Substitutions in a minibinder against an Hpt domain

The binder covered a largely helical surface of an Hpt domain-containing protein from a Planctomycetales bacterium. This surface combined a patch of leucines and a tyrosine with a stretch of small residues, bordered by charged side chains. The 79-residue binder met it with two helices and its acidic tail.

Target sequence: MKPTEDVLDREAALSAALHDPSLLSQLVGLFAGYYPGLLDDIRDAVSAQDSVQVRETVHRLKGAIGTFHSREAFQTARKLEAMAKDGELADAMLTYRQLAEQVLTLAAVLDHLVLELQSETANG

Starting binder: SKALLKQAYNVATKFLKKLKKKIKELSPDDEKEIRKYKRQAHRYAQIVKGIEGGEEAAKELYEKYGFDPDEDFDDDFDD

Computed backbone of the complex, before any changes:
């Protein structure tokens, strides 16, 4: 299958921060502090087969992912959210693992982008 | 945590202020673009509401800048 989007579209991420690199850096910093606890909460809810908690917690992570226009991670979060809405959590742990991998990759790409922008700002 | 909520509030203030300015620069007929900015605000609201104590903070802050943190934006990612 042809990749339609990489982990992150750099221009889309800057556009989401209104082309303000300082704002983008702050959003990424907030995301870095936010997502690990959220992933833990989703995993716990999936393990407990608590579909209400899965849906609510995934919805919040989906919002964060959508802020950065990360298409693959967003689609996986939407899939897990739909599974929870339908009460069909049999394969939810597999979908969660895919989501967690995609979020970790997204976070790494965002950190790299922020470091690039900070290097440009410090030299400028 | 409490530090995370304070950080989220400060970032949200800057973000919503800029979004309000962007929408103010648009014609009311630019419905698609206005909806995109409102969707961005909604997505950020999910972050704030997910932090302990964040639900009330989101409500107060969003209303201050003319946004509804609970406005429903189904999956519009395909723009």
């Amino acid at each position: 299958m042809k990749p339609t989007e990489d982990v992150l579209d750099r221009e889309a991420a800057l556009s989401a921060a209104l082309h303000d690199p300082s704002l983008l850096s702050q959003l990424v910093g907030l995301f870095a502090g936010y997502y690990p606890g959220l992933l833990d909460d989703i995993r716990d809810a999936v393990s407990a087969q608590d579909s209400v908690q899965v849906r609510e917690t995934v919805h919040r992570l989906k919002g964060a992912i959508g802020t950065f226009h990360s298409r693959e991670a967003f689609q996986t979060a939407r899939k897990l959210e739909a599974m929870a809405k339908d009460g069909e959590l049999a394969d939810a742990m597999l979908t969660y693992r895919q989501l967690a991998e995609q979020v970790l990759t997204l976070a790494a790409v965002l950190d790299h982008l922020v470091l690039e922008l900070q290097s440009e700002t410090a030299n400028g | 945590s409490k530090a995370l909520l304070k950080q989220a509030y400060n970032v949200a203030t800057k973000f919503l202020k800029k979004l309000k300015k962007k929408i103010k620069e648009l014609s009311p007929d630019d419905e698609k673009e206005i909806r995109k900015y409102k969707r961005q605000a909604h997505r950020y609201a999910q972050i704030v509401k997910g932090i302990e104590g964040g639900e009330e903070a989101a409500k107060e802050l969003y209303e201050k800048y003319g946004f509804d943190p609970d406005e429903d934006f189904d999956d519009d990612f395909d723009d």

All structures and changes in binding described here were computed, and none was measured. Each trial was made on, and compared with, the best design so far, called the template.

1. L4H/F77T was predicted to be deleterious. In the binder's first helix, Leu4 had packed against target Leu30 and Gly33, whereas histidine kept only Gly33. In the tail, Phe77 had lain against target His69, Ser70, Arg71 and Phe74, and threonine reached only Phe74. Binder Asp75 also lost its salt bridge to target Lys62. Both substitutions gave up hydrophobic contact, but their effects could not be separated.

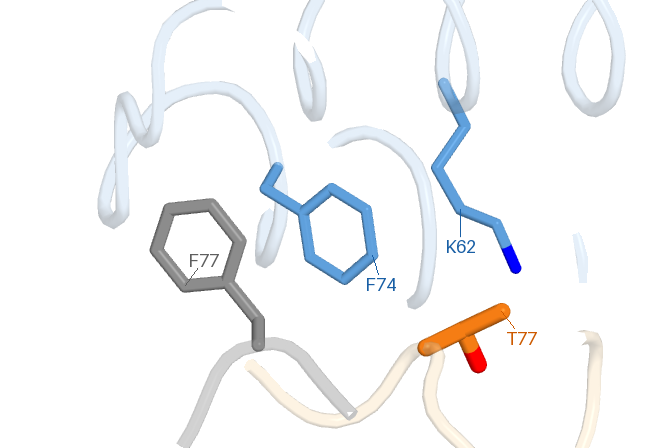
F77T near target Lys62 and Phe74, with the old binder laid onto the new pose; in the close-ups the old side chain is gray, the new one orange and the target's residues blue. Each close-up shows one of several predicted models, with close polar atoms joined by dashes; the text follows the consensus of the predictions, so the two can differ.

2. Y44W, in the second helix, ranked about the same as the template. Tryptophan kept the tyrosine's contacts with target Leu27 and Leu30 and extended to Thr67 and Phe68. Elsewhere, binder Leu4 came off target Leu30 and the backbone of binder Gln46 lost its hydrogen bond to target Tyr34, perhaps offsetting the added packing. The template was unchanged.

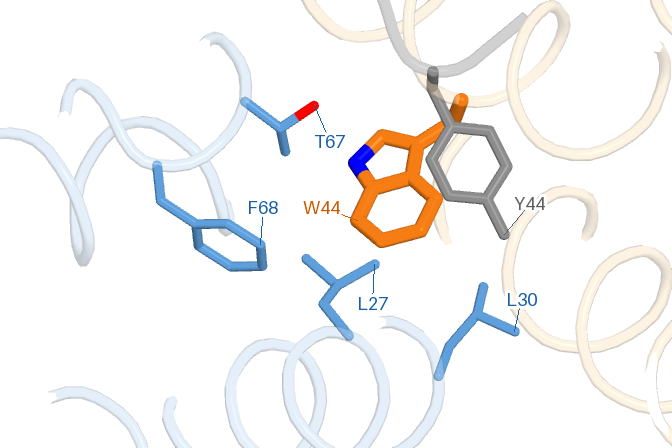
Y44W with target Leu27, Leu30, Thr67 and Phe68.

3. K49L was expected to give a weaker binder. Lysine and leucine alike only grazed target Arg60 from the second helix, so local contacts did not explain the result. Farther away, some polar contacts formed, while the salt bridge from binder Lys18 to target Asp20 and some leucine packing disappeared.

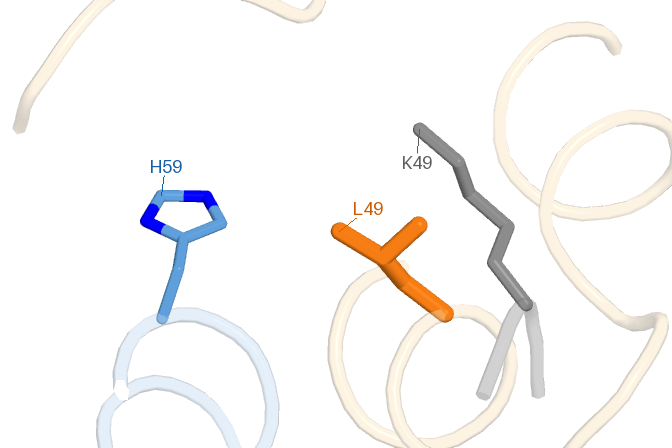
K49L beside target His59.

4. Q46K ranked better and was carried forward. Gln46, in the second helix, had packed on target His59 and made a backbone hydrogen bond to Tyr34; lysine merely brushed His59. Any benefit was probably indirect: binder Gln40 and Tyr44 gained hydrogen bonds to the target backbone at Thr67 and Ala16, respectively, and binder Tyr37 met target Leu18.

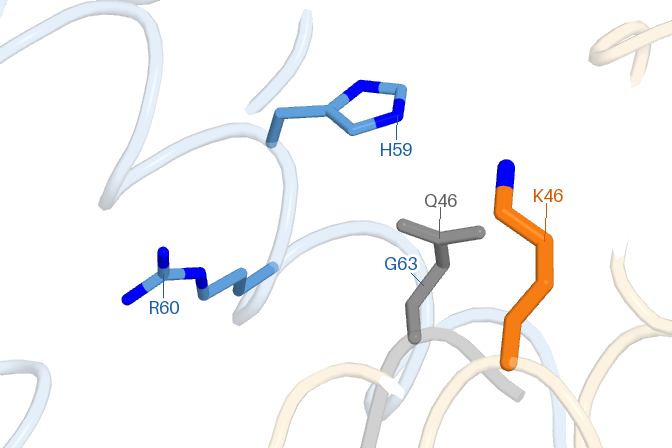
Q46K with target His59, Arg60 and Gly63.

5. With Y44L, the design was predicted to bind more tightly, and it became the template. Tyrosine had hydrogen-bonded to the backbone of target Ala16 and packed on Leu27 and Thr67, while leucine made only light contact with Leu27 and Leu30. However, binder Phe15 now packed on target Leu27, and binder Ile47 on target Leu30. The smaller side chain may have let its neighbours settle onto the hydrophobic patch, outweighing the loss of hydrogen bonds here and at binder Gln40 and Arg43.

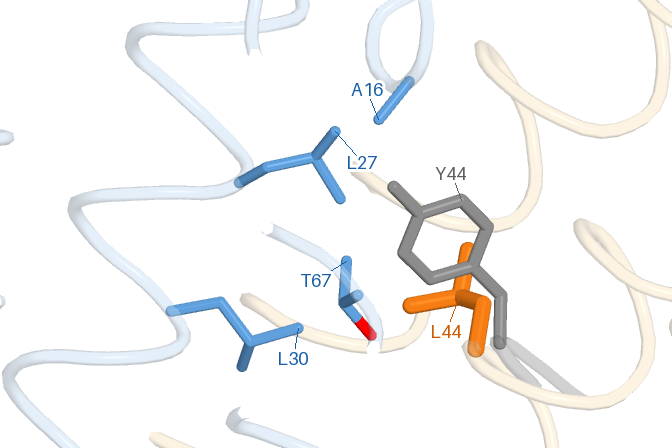
Y44L with target Ala16, Leu27, Leu30 and Thr67.

6. K14I/Q40Y was predicted to be neutral and was not kept. In the first helix, isoleucine gave up the lysine's hydrogen bond to target Ser22 and its packing on Leu23. In the second, tyrosine hydrogen-bonded to target Ser15 and packed on Ser15, Ala16 and Leu18, which glutamine had hardly reached. A loss and a gain may have cancelled, though neither substitution was tested alone.

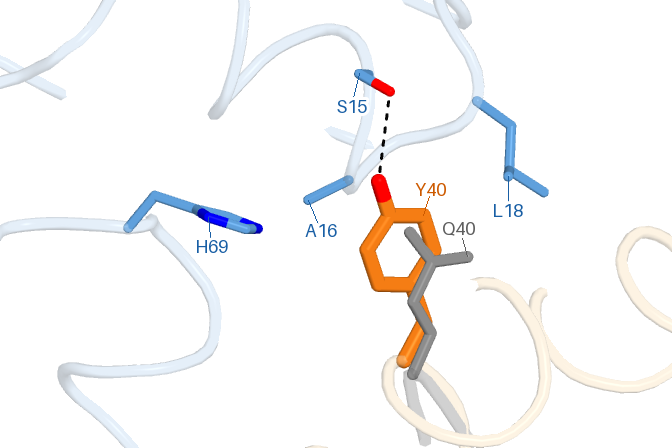
Q40Y with target Ser15, Ala16, Leu18 and His69.

7. I47Y ranked worse. Isoleucine, in the second helix, had fitted against target Leu30, Tyr34 and Ala64, and tyrosine retained only the first two. Binder Ile51 also left target Tyr34, and binder Phe15 left target Leu27. The rigid ring probably suited this site less well than an aliphatic chain and disturbed the surrounding packing.

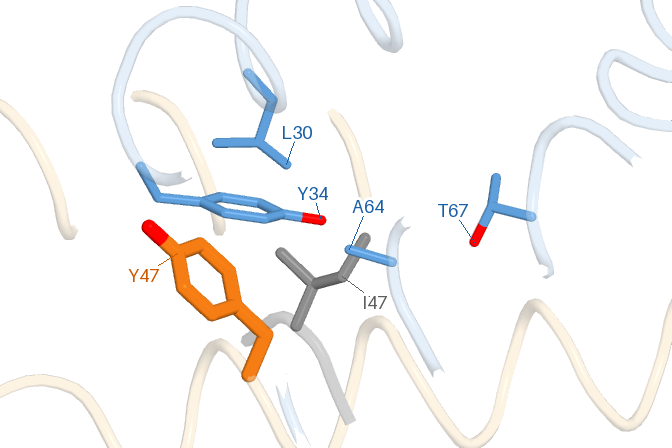
I47Y with target Leu30, Tyr34, Ala64 and Thr67.

8. F15Y, in the first helix, left predicted binding essentially unchanged. Phenylalanine had packed on target Leu18, Leu23 and Leu27. Tyrosine added a hydrogen bond to the backbone of target Ala16 but lost Leu27, apparently an even trade. The template stayed as it was.

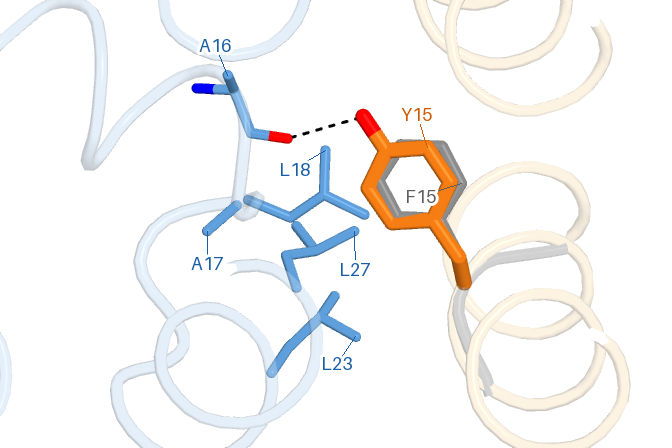
F15Y with target Ala16, Ala17, Leu18, Leu23 and Leu27.

9. Q40R ranked level with the template. Where glutamine had only skimmed target Ser15, Ala16 and Leu18, the longer arginine hydrogen-bonded to both the side chain and backbone of Ser15. Binder Lys46 also gained a hydrogen bond to target His59. Such bonds compete with water, which may explain why they brought no net gain.

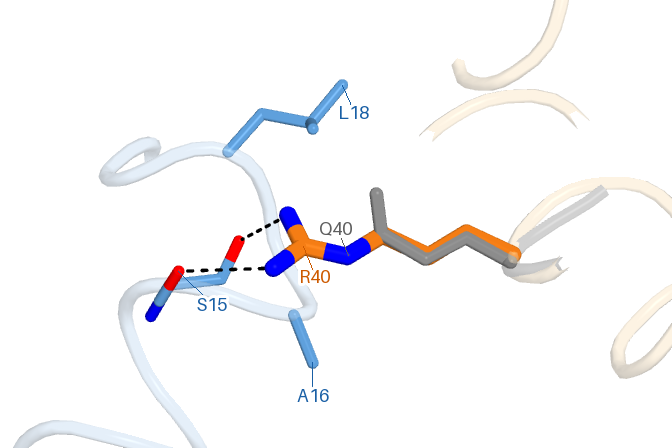
Q40R with target Ser15, Ala16 and Leu18.

10. F15Y/Q40R was expected to be a stronger binder and became the template, although each substitution had been neutral alone. Arg40 again bonded to target Ser15, and Tyr15 now reached the backbone of target Ala16 while keeping Leu18, Leu23 and Leu27. Binder Lys14 and Arg43 gained hydrogen bonds to target Gln26 and the Gly66 backbone, respectively, though some packing on target Leu30 was lost. By holding adjacent target residues from different helices, the pair may have steadied a pose that neither could secure singly.

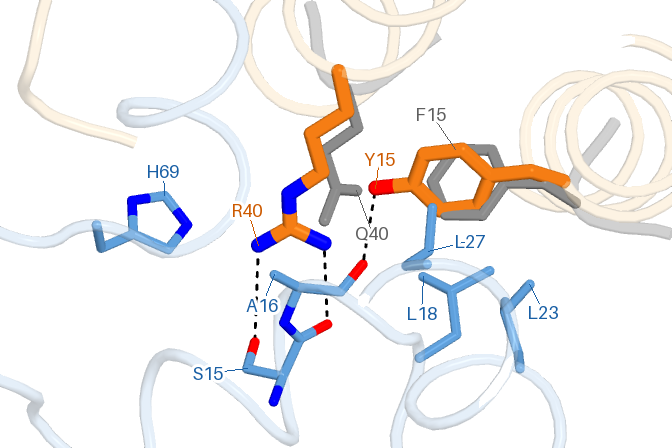
F15Y/Q40R with target Ser15, Ala16, Leu18, Leu23, Leu27 and His69.

11. Y15W was predicted to be strongly deleterious. Tryptophan packed on target Ala16, Ala17, Leu23 and Leu27, but lacked the tyrosine's backbone hydrogen bond and its contact with Leu18. Neighbouring binder Lys14 lost its salt bridge to target Asp20 and its hydrogen bond to Ser22. The double ring was probably too bulky to leave the first helix in place.

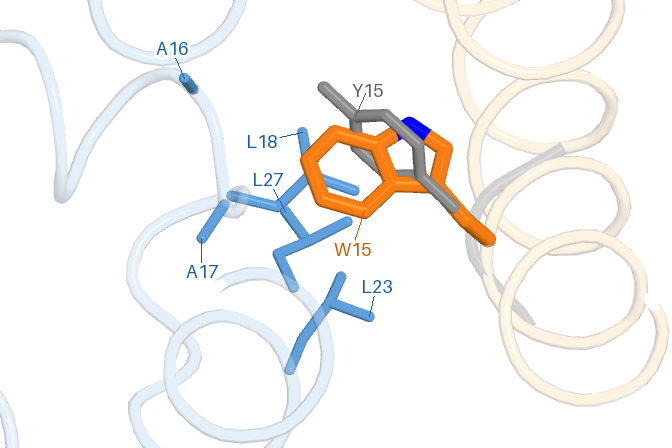
Y15W with target Ala16, Ala17, Leu18, Leu23 and Leu27.

12. Y37M made no appreciable difference to the ranking and was not adopted. Both side chains sat at the fringe of the interface, just touching target Leu18, so little seemed to depend on which was present.

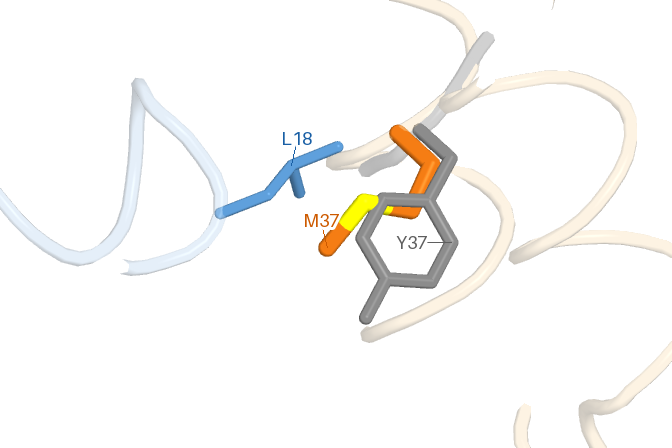
Y37M beside target Leu18.

13. The K46L variant was predicted to bind more weakly. Lysine had been in slight contact with target His59, and leucine was similarly loose against Tyr34, His59 and Arg60. The contacts offered no clear cause, although a hydrophobic side chain may be poorly suited to this polar edge.

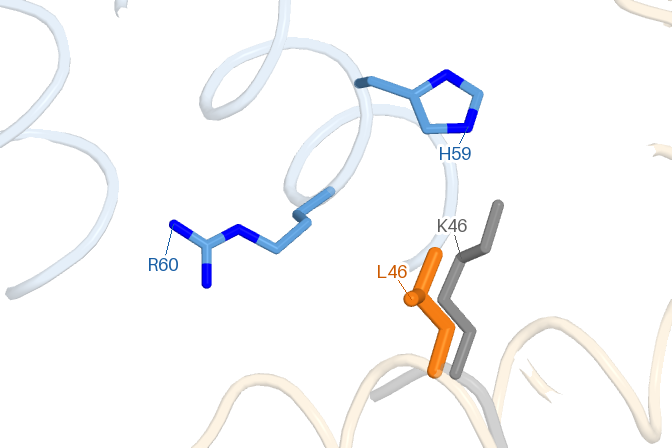
K46L with target His59 and Arg60.

14. Y15N ranked far worse. Asparagine packed only on target Leu23, giving up Leu18, Leu27 and the hydrogen bond to Ala16. As with tryptophan, binder Lys14 lost its links to target Asp20 and Ser22. Taken together, the variants suggested that this site needed a single aromatic ring, large enough to span the leucines without crowding them.

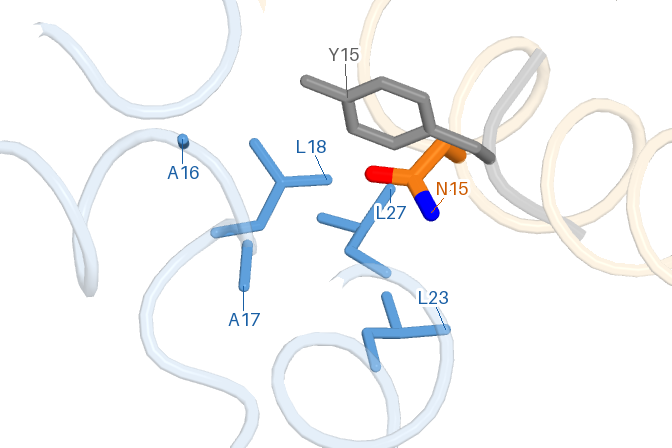
Y15N with target Ala16, Ala17, Leu18, Leu23 and Leu27.

15. R43W was expected to be a much weaker binder. From the second helix, arginine had lain on target Gly66 and hydrogen-bonded to its backbone. Tryptophan packed on Gly63, Ala64 and Thr67 instead, while binder Arg40 lost its bond to the target Ser15 backbone and binder Lys14 its salt bridge to target Asp20. A bulky ring on this shallow surface may have shifted the whole binder.

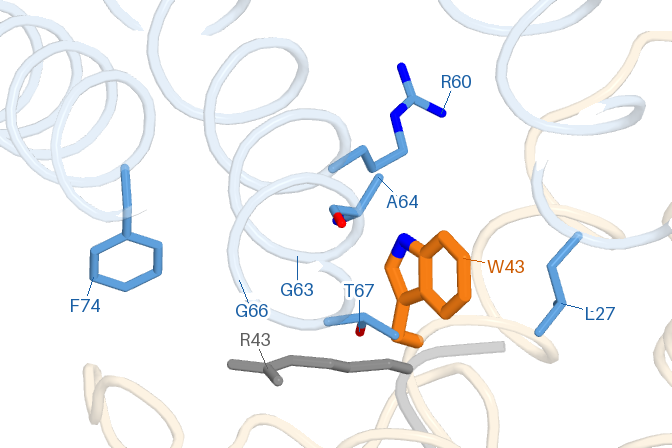
R43W with target Leu27, Arg60, Gly63, Ala64, Gly66, Thr67 and Phe74.

16. K14T/I47M was predicted to be neutral, leaving the template in place. Threonine gave up the lysine's salt bridge to target Asp20 and hydrogen bonds to Ser22 and Gln26. Methionine kept the isoleucine's packing on target Tyr34 and Ala64 and added Leu30. Its flexible chain may have made up for the polar losses, or both changes may have mattered little.

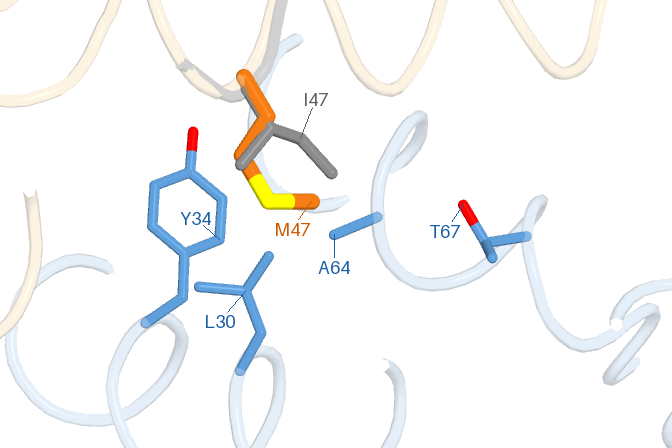
I47M with target Leu30, Tyr34, Ala64 and Thr67.

17. R43S ranked worse. Serine was too short to reproduce the packing and hydrogen bond at target Gly66, and only grazed Gly63 and Thr67. Since both a small and a bulky replacement had fared worse, arginine's combination of slender reach and a hydrogen-bonding tip appeared to matter.

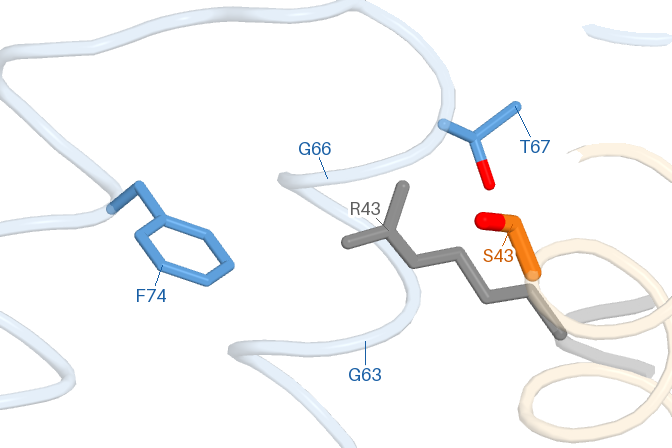
R43S with target Gly63, Gly66, Thr67 and Phe74.

The best design came from trial 10 and carried F15Y/Q40R/Y44L/Q46K. It ranked far better than the starting binder, and its interface was predicted with confidence.

Final binder: SKALLKQAYNVATKYLKKLKKKIKELSPDDEKEIRKYKRRAHRLAKIVKGIEGGEEAAKELYEKYGFDPDEDFDDDFDD

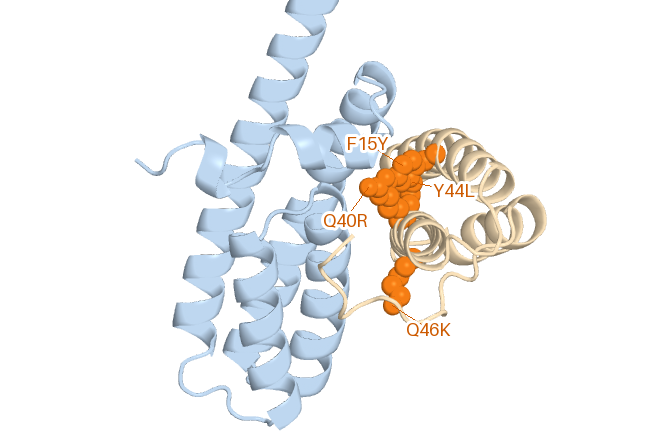
The final complex, with the target pale blue, the binder pale orange and the side chains that differ from the start as orange spheres.

The predictions favored a binder that covered the target's hydrophobic patch with side chains of fitting size and hydrogen-bonded to the backbone around it. At binder position 15, they preferred tyrosine against target Leu18, Leu23 and Leu27, paired with arginine at 40 to hold target Ser15. They favored arginine at binder position 43 over target Gly66, leucine rather than an aromatic at 44, and lysine at 46. Position 47 suited an aliphatic residue against target Tyr34 and Ala64: isoleucine, or possibly methionine.

Binder Leu4 and Phe77 supplied hydrophobic contacts at either end and were best retained, although they were only tested together. Binder position 37 tolerated methionine, and Lys14 could be replaced alongside a second substitution despite its polar contacts. The predictions argued against tryptophan at binder positions 15 and 43, short polar residues at those same positions, tyrosine at 47, and leucine in place of the lysines at 46 and 49.